A nanobody against an outer membrane protein from Pseudomonadota

The starting design is a 122-residue nanobody that lays all three CDR loops across a helical face of its target, an outer membrane protein from Pseudomonadota.

Target sequence: MKALKWWLAVLSVAALPVHAADFKLGFVNIERIYREAGVSVAIYKKLDKEFSSRREELKKMETRAKDLESMLAKNSLSPDDRKRYEREYAGLDRDYRAKSRELAEDYNQRRNEEFAGVTERANRAVKDIAQRENYDLILQEAVYINPKFDLTPQVLKELDK

Starting nanobody: EVQLVESGGGLVQPGGSLTLSCAASGFDFDLYFMAWYRQAPGKKRELVAGISFLGTTKYMDSVKGRFTISRDNAKNSVYLQMNSLRAEDTAVYYCARIQSILSTSPDNADSWGQGTLVTVSS

The two are predicted to dock like this:
């Protein structure tokens, strides 16, 4: 008879709501932050200005290439003029390839330098939200996520301060 | 490894429309030039349209005003909207990663998709 009371007391202790606290999951779309944050938009505008003269140079080369194509299409073009325009087009294409590659490399470097600060601020904002609102885990990649877990708007708001 | 996967080809009547899609993977898509080429039976592969990473577009003369190339860097994708289709547009269409928006030569491409067939027939 006394053994049954011991079993009931053990079951009562095991039934304590130690697991009453819910697991709190969040999600952050990092790509959306890089695209939509006010600081991100400002960085892209800054980079656009910084590279504008080099972009214009490429555009002038593209325009000249189109002019050469038009000249080479003329039926009245002399053999000597045809050879001269063809040489110019080949040289223009070599220069265009070199300058466009250099621009892409420099742009990528500058973009990475500017966004390093955004990454740190985003991580700090996520950590602050997680601590303040008691998140257990925040993911940055998912095949599917219910919008109720999506913290991206909150992080965007935090980054705009 | 670079992968380019075309879709959206099919049979369409003259005057109809199609949208081709190309999904890219295995490289930093934002920093590369992309293009559509086509190859009709018994003919050489030819440039249809190209797009720079800066958004500049180029079109072959016969498709100007009918075709539109575009890109979506968030989806790593290139598109070709083809309107007012004609029988001479019948070809296998290839997505390509290219080195220059100026060149029309197939040697300009360093990577190719497998192609998608477009047939324009009454």

All structures and binding outcomes here are computed predictions, not measurements. Numbering runs sequentially along each chain, without an antibody scheme.

From CDR3, Ser100, Ile101 and Leu102 gather around target Tyr96, while the nanobody's Asn108 hydrogen-bonds to target Arg97. CDR2 lies along target Arg55, Glu62 and Glu69, and CDR1 reaches toward target Arg111.

1. The first variant puts proline in place of Ile101, a CDR3 residue resting against target Glu62 and Tyr96. In predicted binding, the advantage goes to the starting design. Proline still meets Tyr96 but no longer reaches Glu62, and its ring may also constrain the loop unfavorably.

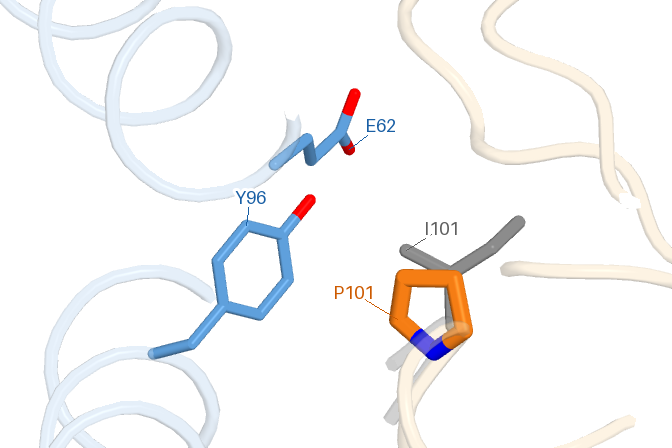
Proline in place of Ile101 near target Glu62 and Tyr96, with the old side chain gray, the new one orange and target residues blue. Here and below, any dashes link polar atoms that lie close in one sampled model; only those that persist from model to model count as bonds in the text.

2. This variant has leucine in place of Gln99 and serine in place of Asp110, both in CDR3. Gln99 only grazes target Arg97, and Asp110 has no consistent partner. Together the mutations seem to diminish predicted affinity. The nanobody docks differently, with Leu99 against target Tyr34, Asn112 and Phe115, and Ser110 against Asn112. Neither mutation can be singled out as the cause.

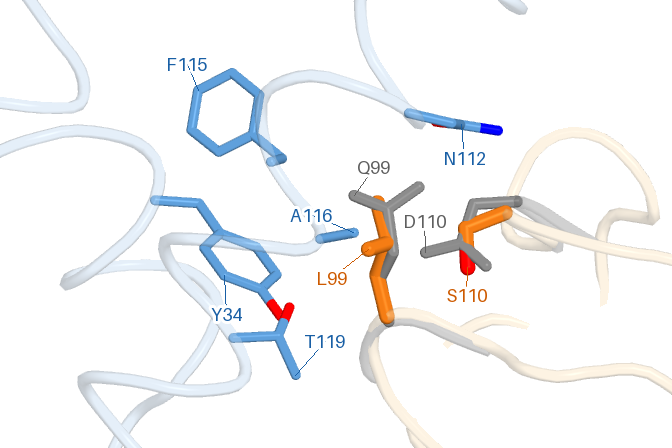
Leucine in place of Gln99 and serine in place of Asp110 near target Tyr34, Asn112 and Phe115, with the old binder overlaid on the new pose.

3. Glutamate goes in place of the nanobody's Ser100, which hydrogen-bonds to target Asp93 and lies against Tyr96 and Arg97. With it present, the hold is predicted to loosen sharply. No reliable pose emerges, plausibly because a larger, negative side chain now faces an aspartate.

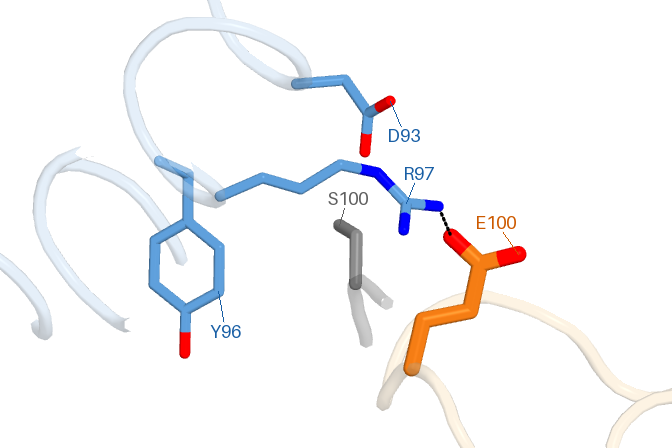
Glutamate in place of Ser100, with target Asp93, Tyr96 and Arg97.

4. Tyrosine in place of Leu54 comes with phenylalanine in place of Leu102. Leu54, in CDR2, touches target Arg55, while Leu102 nestles among target Glu62, Ala65, Leu92, Asp93 and Tyr96. Introducing the pair lowers predicted affinity. Tyr54 spreads over target Arg55, Leu58 and Lys59, and Phe102 occupies roughly the leucine's site. However, CDR3 loses its hydrogen bonds to target Tyr89 and Arg97, suggesting that the added bulk unseats it.

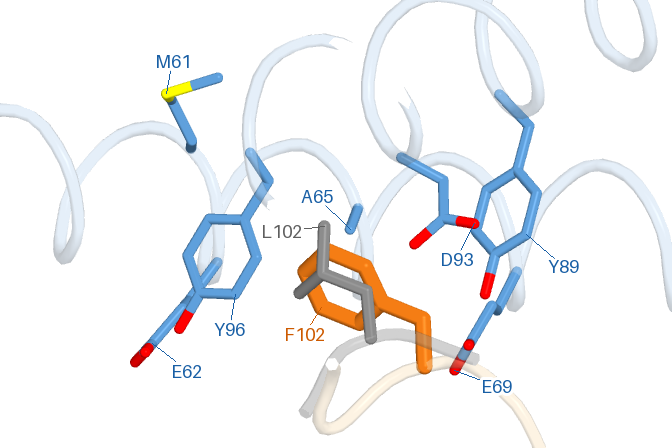
Phenylalanine in place of Leu102, with target Glu62, Ala65, Tyr89 and Tyr96.

5. Next is histidine in place of Leu102, whose side chain fills that pocket between helices and whose backbone bonds to target Tyr89. This yields a binder predicted to grip far less firmly than the starting design. Its placement is uncertain, and the polar ring is probably a poor partner for target Ala65 and Leu92.

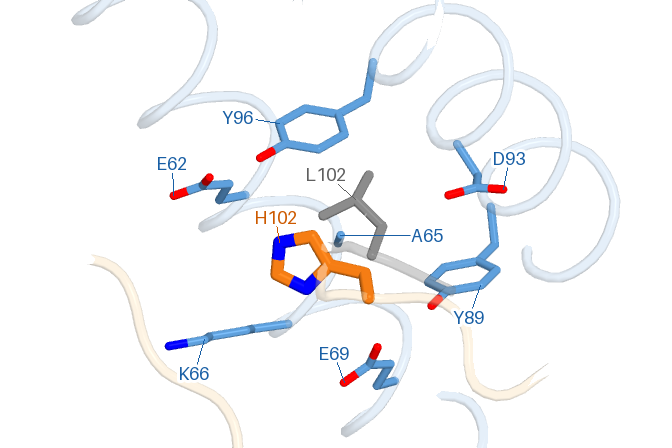
Histidine in place of Leu102, with target Glu62, Ala65, Tyr89 and Tyr96.

6. Asparagine in place of Leu102 brings an amide to the same pocket. On computed binding, the starting design wins by a wide margin. Again there is no dependable pose. Asparagine is close to leucine in size, so the likely trouble is burying a polar group without compensating hydrogen bonds.

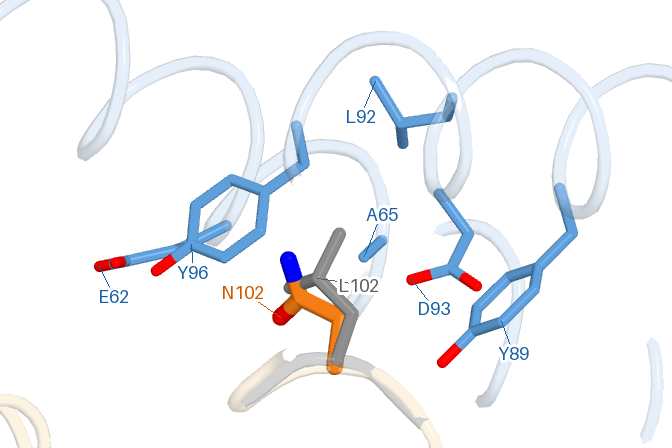
Asparagine in place of Leu102, overlaid on the earlier pose near target Ala65, Leu92 and Tyr96.

7. Tryptophan goes in place of Gln99, the CDR3 residue that brushes target Arg97. This seems to leave predicted affinity intact, and the starting design is retained. Tryptophan lies along target Arg97, Ser100, Arg101 and Ala104, with a backbone hydrogen bond to that serine. Meanwhile the nanobody's Ile101 leaves target Tyr96 and its Asn108 releases Arg97, so gains and losses may cancel.

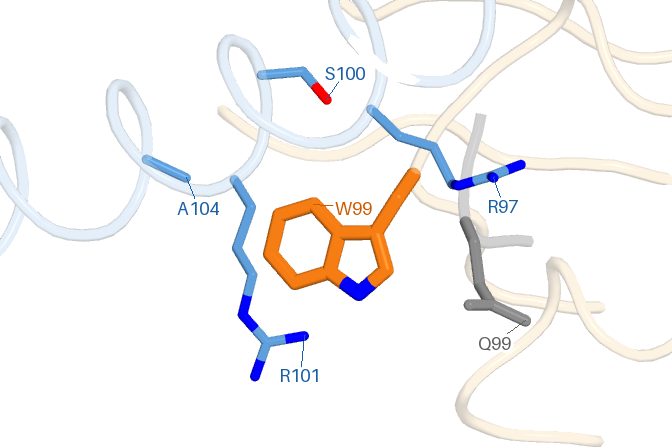
Tryptophan in place of Gln99, with target Arg97, Ser100, Arg101 and Ala104.

8. Phenylalanine in place of Leu102 now comes alone, in the pocket lined by target Ala65, Leu92 and Tyr96. With it present, the hold is expected to tighten, and this becomes the best design so far. The ring keeps leucine's contacts, including the backbone bond, and adds packing against target Tyr89, so it probably fills the pocket more fully. By comparison, Tyr54 looks like the liability in variant 4, at least alongside Phe102.

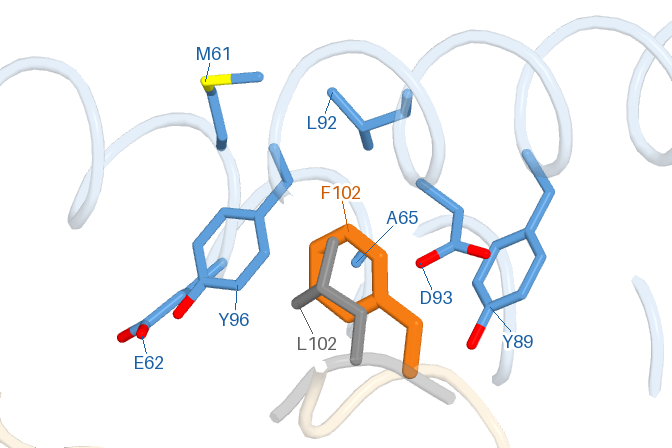
Phenylalanine in place of Leu102, with target Ala65, Tyr89, Leu92 and Tyr96.

9. Serine goes in place of Thr56, and leucine returns to the pocket in place of Phe102. Thr56, in CDR2, hydrogen-bonds to target Lys59 and Glu62 and presses against Glu62 and Lys66. Introducing both raises predicted affinity, and the variant is carried forward. Serine keeps the hydrogen bonds without the packing, and the nanobody's Lys58 gains a bond to target Tyr89. Only Ser56 now differs from the start, so it accounts for the gain over that design, perhaps because shedding a methyl lets CDR2 settle.

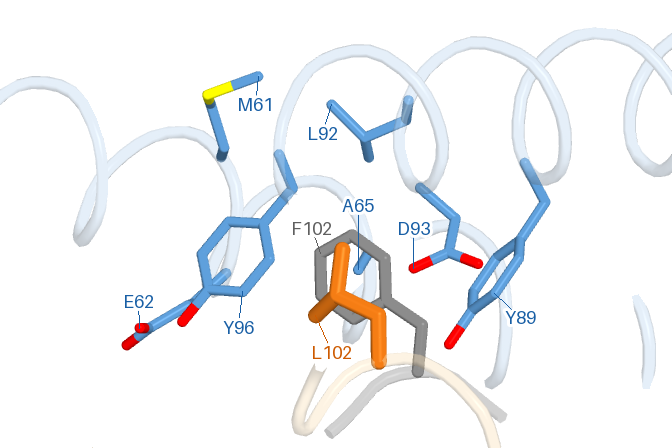
Leucine in place of Phe102, with target Ala65, Tyr89, Leu92 and Tyr96.

10. The nanobody takes tyrosine in place of Leu54 and phenylalanine in place of Ser100. The leucine touches target Arg55 and Leu58, and the serine bonds to target Asp93. The resulting binder is modelled to grip far less firmly than the best design so far. No trustworthy pose appears. Phenylalanine cannot make serine's hydrogen bond and may crowd the helix, but Tyr54 could share the blame.

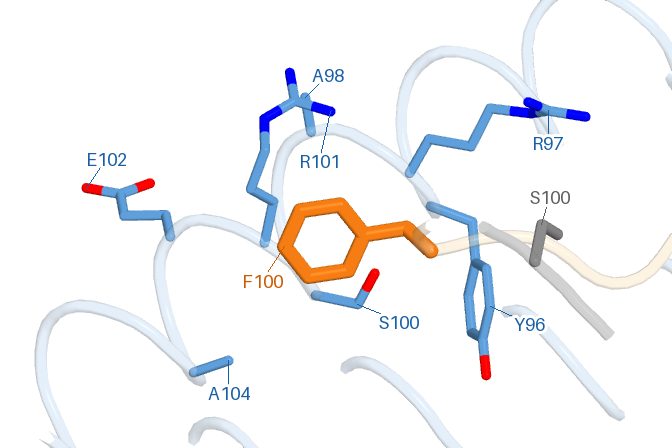
Phenylalanine in place of Ser100, overlaid on the earlier pose near target Tyr96, Arg97 and Arg101.

11. Leucine in place of Phe53 accompanies glutamate in place of the nanobody's Asn108. Phe53, in CDR2, rests on target Leu103 and Ala104, and Asn108 bonds to target Arg97. Predicted binding strongly favors the best design so far. Glu108 forms a salt bridge with Arg97, but Leu53 keeps only Ala104, and target Tyr89 loses its bond to binder Lys58 and its packing with Leu102. Either mutation could be responsible.

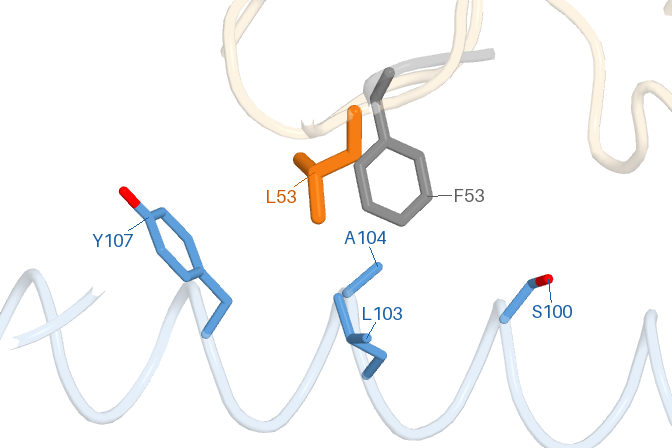
Leucine in place of Phe53, with target Leu103, Ala104 and Tyr107.

12. Asparagine goes in place of Phe33, a CDR1 residue lying against the target's Tyr96 and Ser100. This appears to enhance predicted affinity, and Asn33 joins Ser56 in the best design so far. Asparagine hardly reaches either residue, so its own contacts do not explain the gain. Removing the ring may let the loops reseat: binder Leu31 and Tyr32 now meet target Ala104, and binder Ser52 bonds to Glu62, although Asp30 loses its salt bridge to target Arg111.

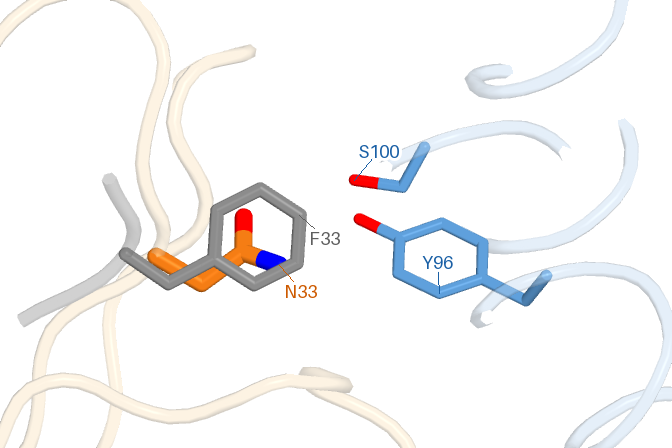
Asparagine in place of Phe33, with target Tyr96 and Ser100.

13. Glutamate in place of the nanobody's Asn108, the hydrogen-bond partner of target Arg97, now comes alone. With it present, the modelled hold loosens greatly. The salt bridge forms again, but binder Tyr32, Lys58 and Ile101 lose contacts with target Ala104, Tyr89 and Glu62, respectively. The longer, charged side chain may pull the interface out of register, and could suffice to explain variant 11.

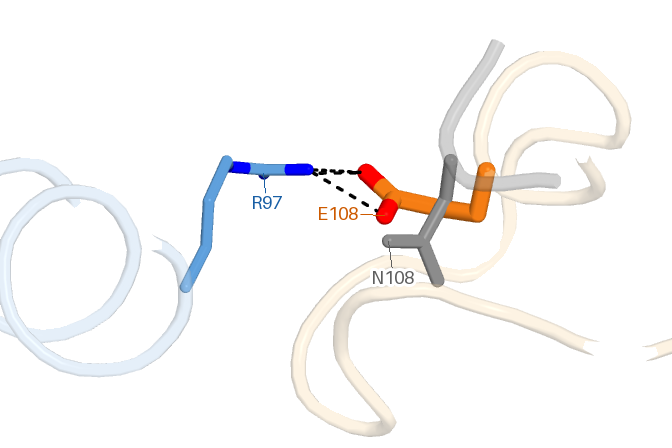
Glutamate in place of Asn108, with target Arg97.

14. Valine goes in place of Thr57, a CDR2 residue whose backbone hydrogen-bonds to target Lys66. Introducing it keeps predicted affinity about level, so threonine stays. The bond persists, as makes sense for a main-chain contact and a side chain of similar shape.

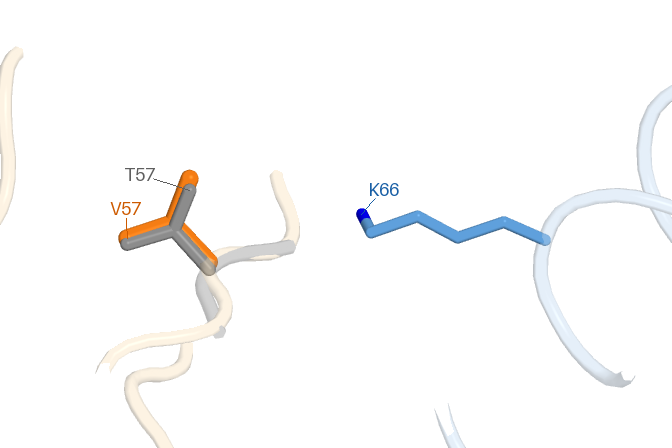
Valine in place of Thr57, with target Lys66.

15. Lysine goes in place of Asp28, the CDR1 residue that now forms a salt bridge with target Arg111. This yields a binder predicted to grip about as firmly as the best design so far, and aspartate stays. Like charges now sit close together, but water may screen them at this edge of the interface.

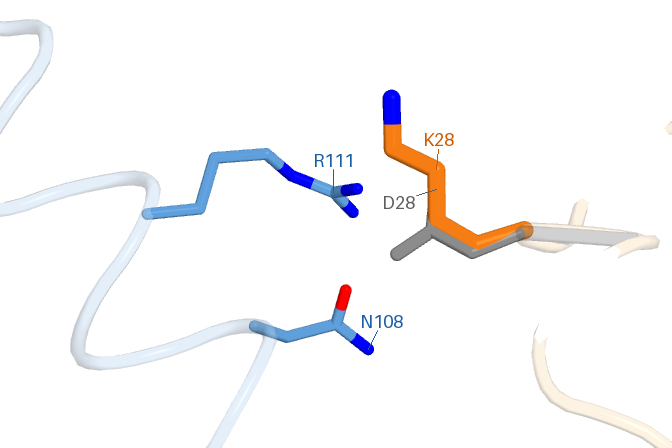
Lysine in place of Asp28, with target Asn108 and Arg111.

The best design overall is variant 12, with asparagine in place of Phe33 and serine in place of Thr56. It is predicted to bind far better than the start, through a confidently modelled interface.

Final nanobody: EVQLVESGGGLVQPGGSLTLSCAASGFDFDLYNMAWYRQAPGKKRELVAGISFLGSTKYMDSVKGRFTISRDNAKNSVYLQMNSLRAEDTAVYYCARIQSILSTSPDNADSWGQGTLVTVSS

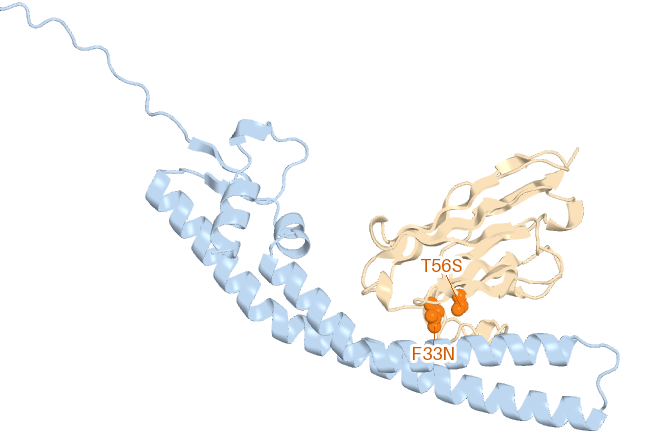
The final complex, with the target pale blue, the nanobody pale orange and the side chains that differ from the start as orange spheres.

Against this target, the predictions favor a binder anchored by CDR3 around target Tyr96. Binder position 102 needs a hydrophobic side chain, leucine or phenylalanine, rather than histidine or asparagine. Isoleucine is preferred to proline at 101, a small hydrogen-bonding serine at 100 suits target Asp93, and neutral asparagine at 108 suits target Arg97. Glutamate is best avoided at both 100 and 108, even where it offers a salt bridge.

Around that anchor, the predictions favor modest side chains: serine at 56 bonding to target Lys59 and Glu62, asparagine at 33, and probably leucine over tyrosine at 54. Positions 28 and 57 tolerate the changes tried, and tryptophan at 99 buys nothing. New contacts seem to be worth little if they cost CDR3 the ones it already has.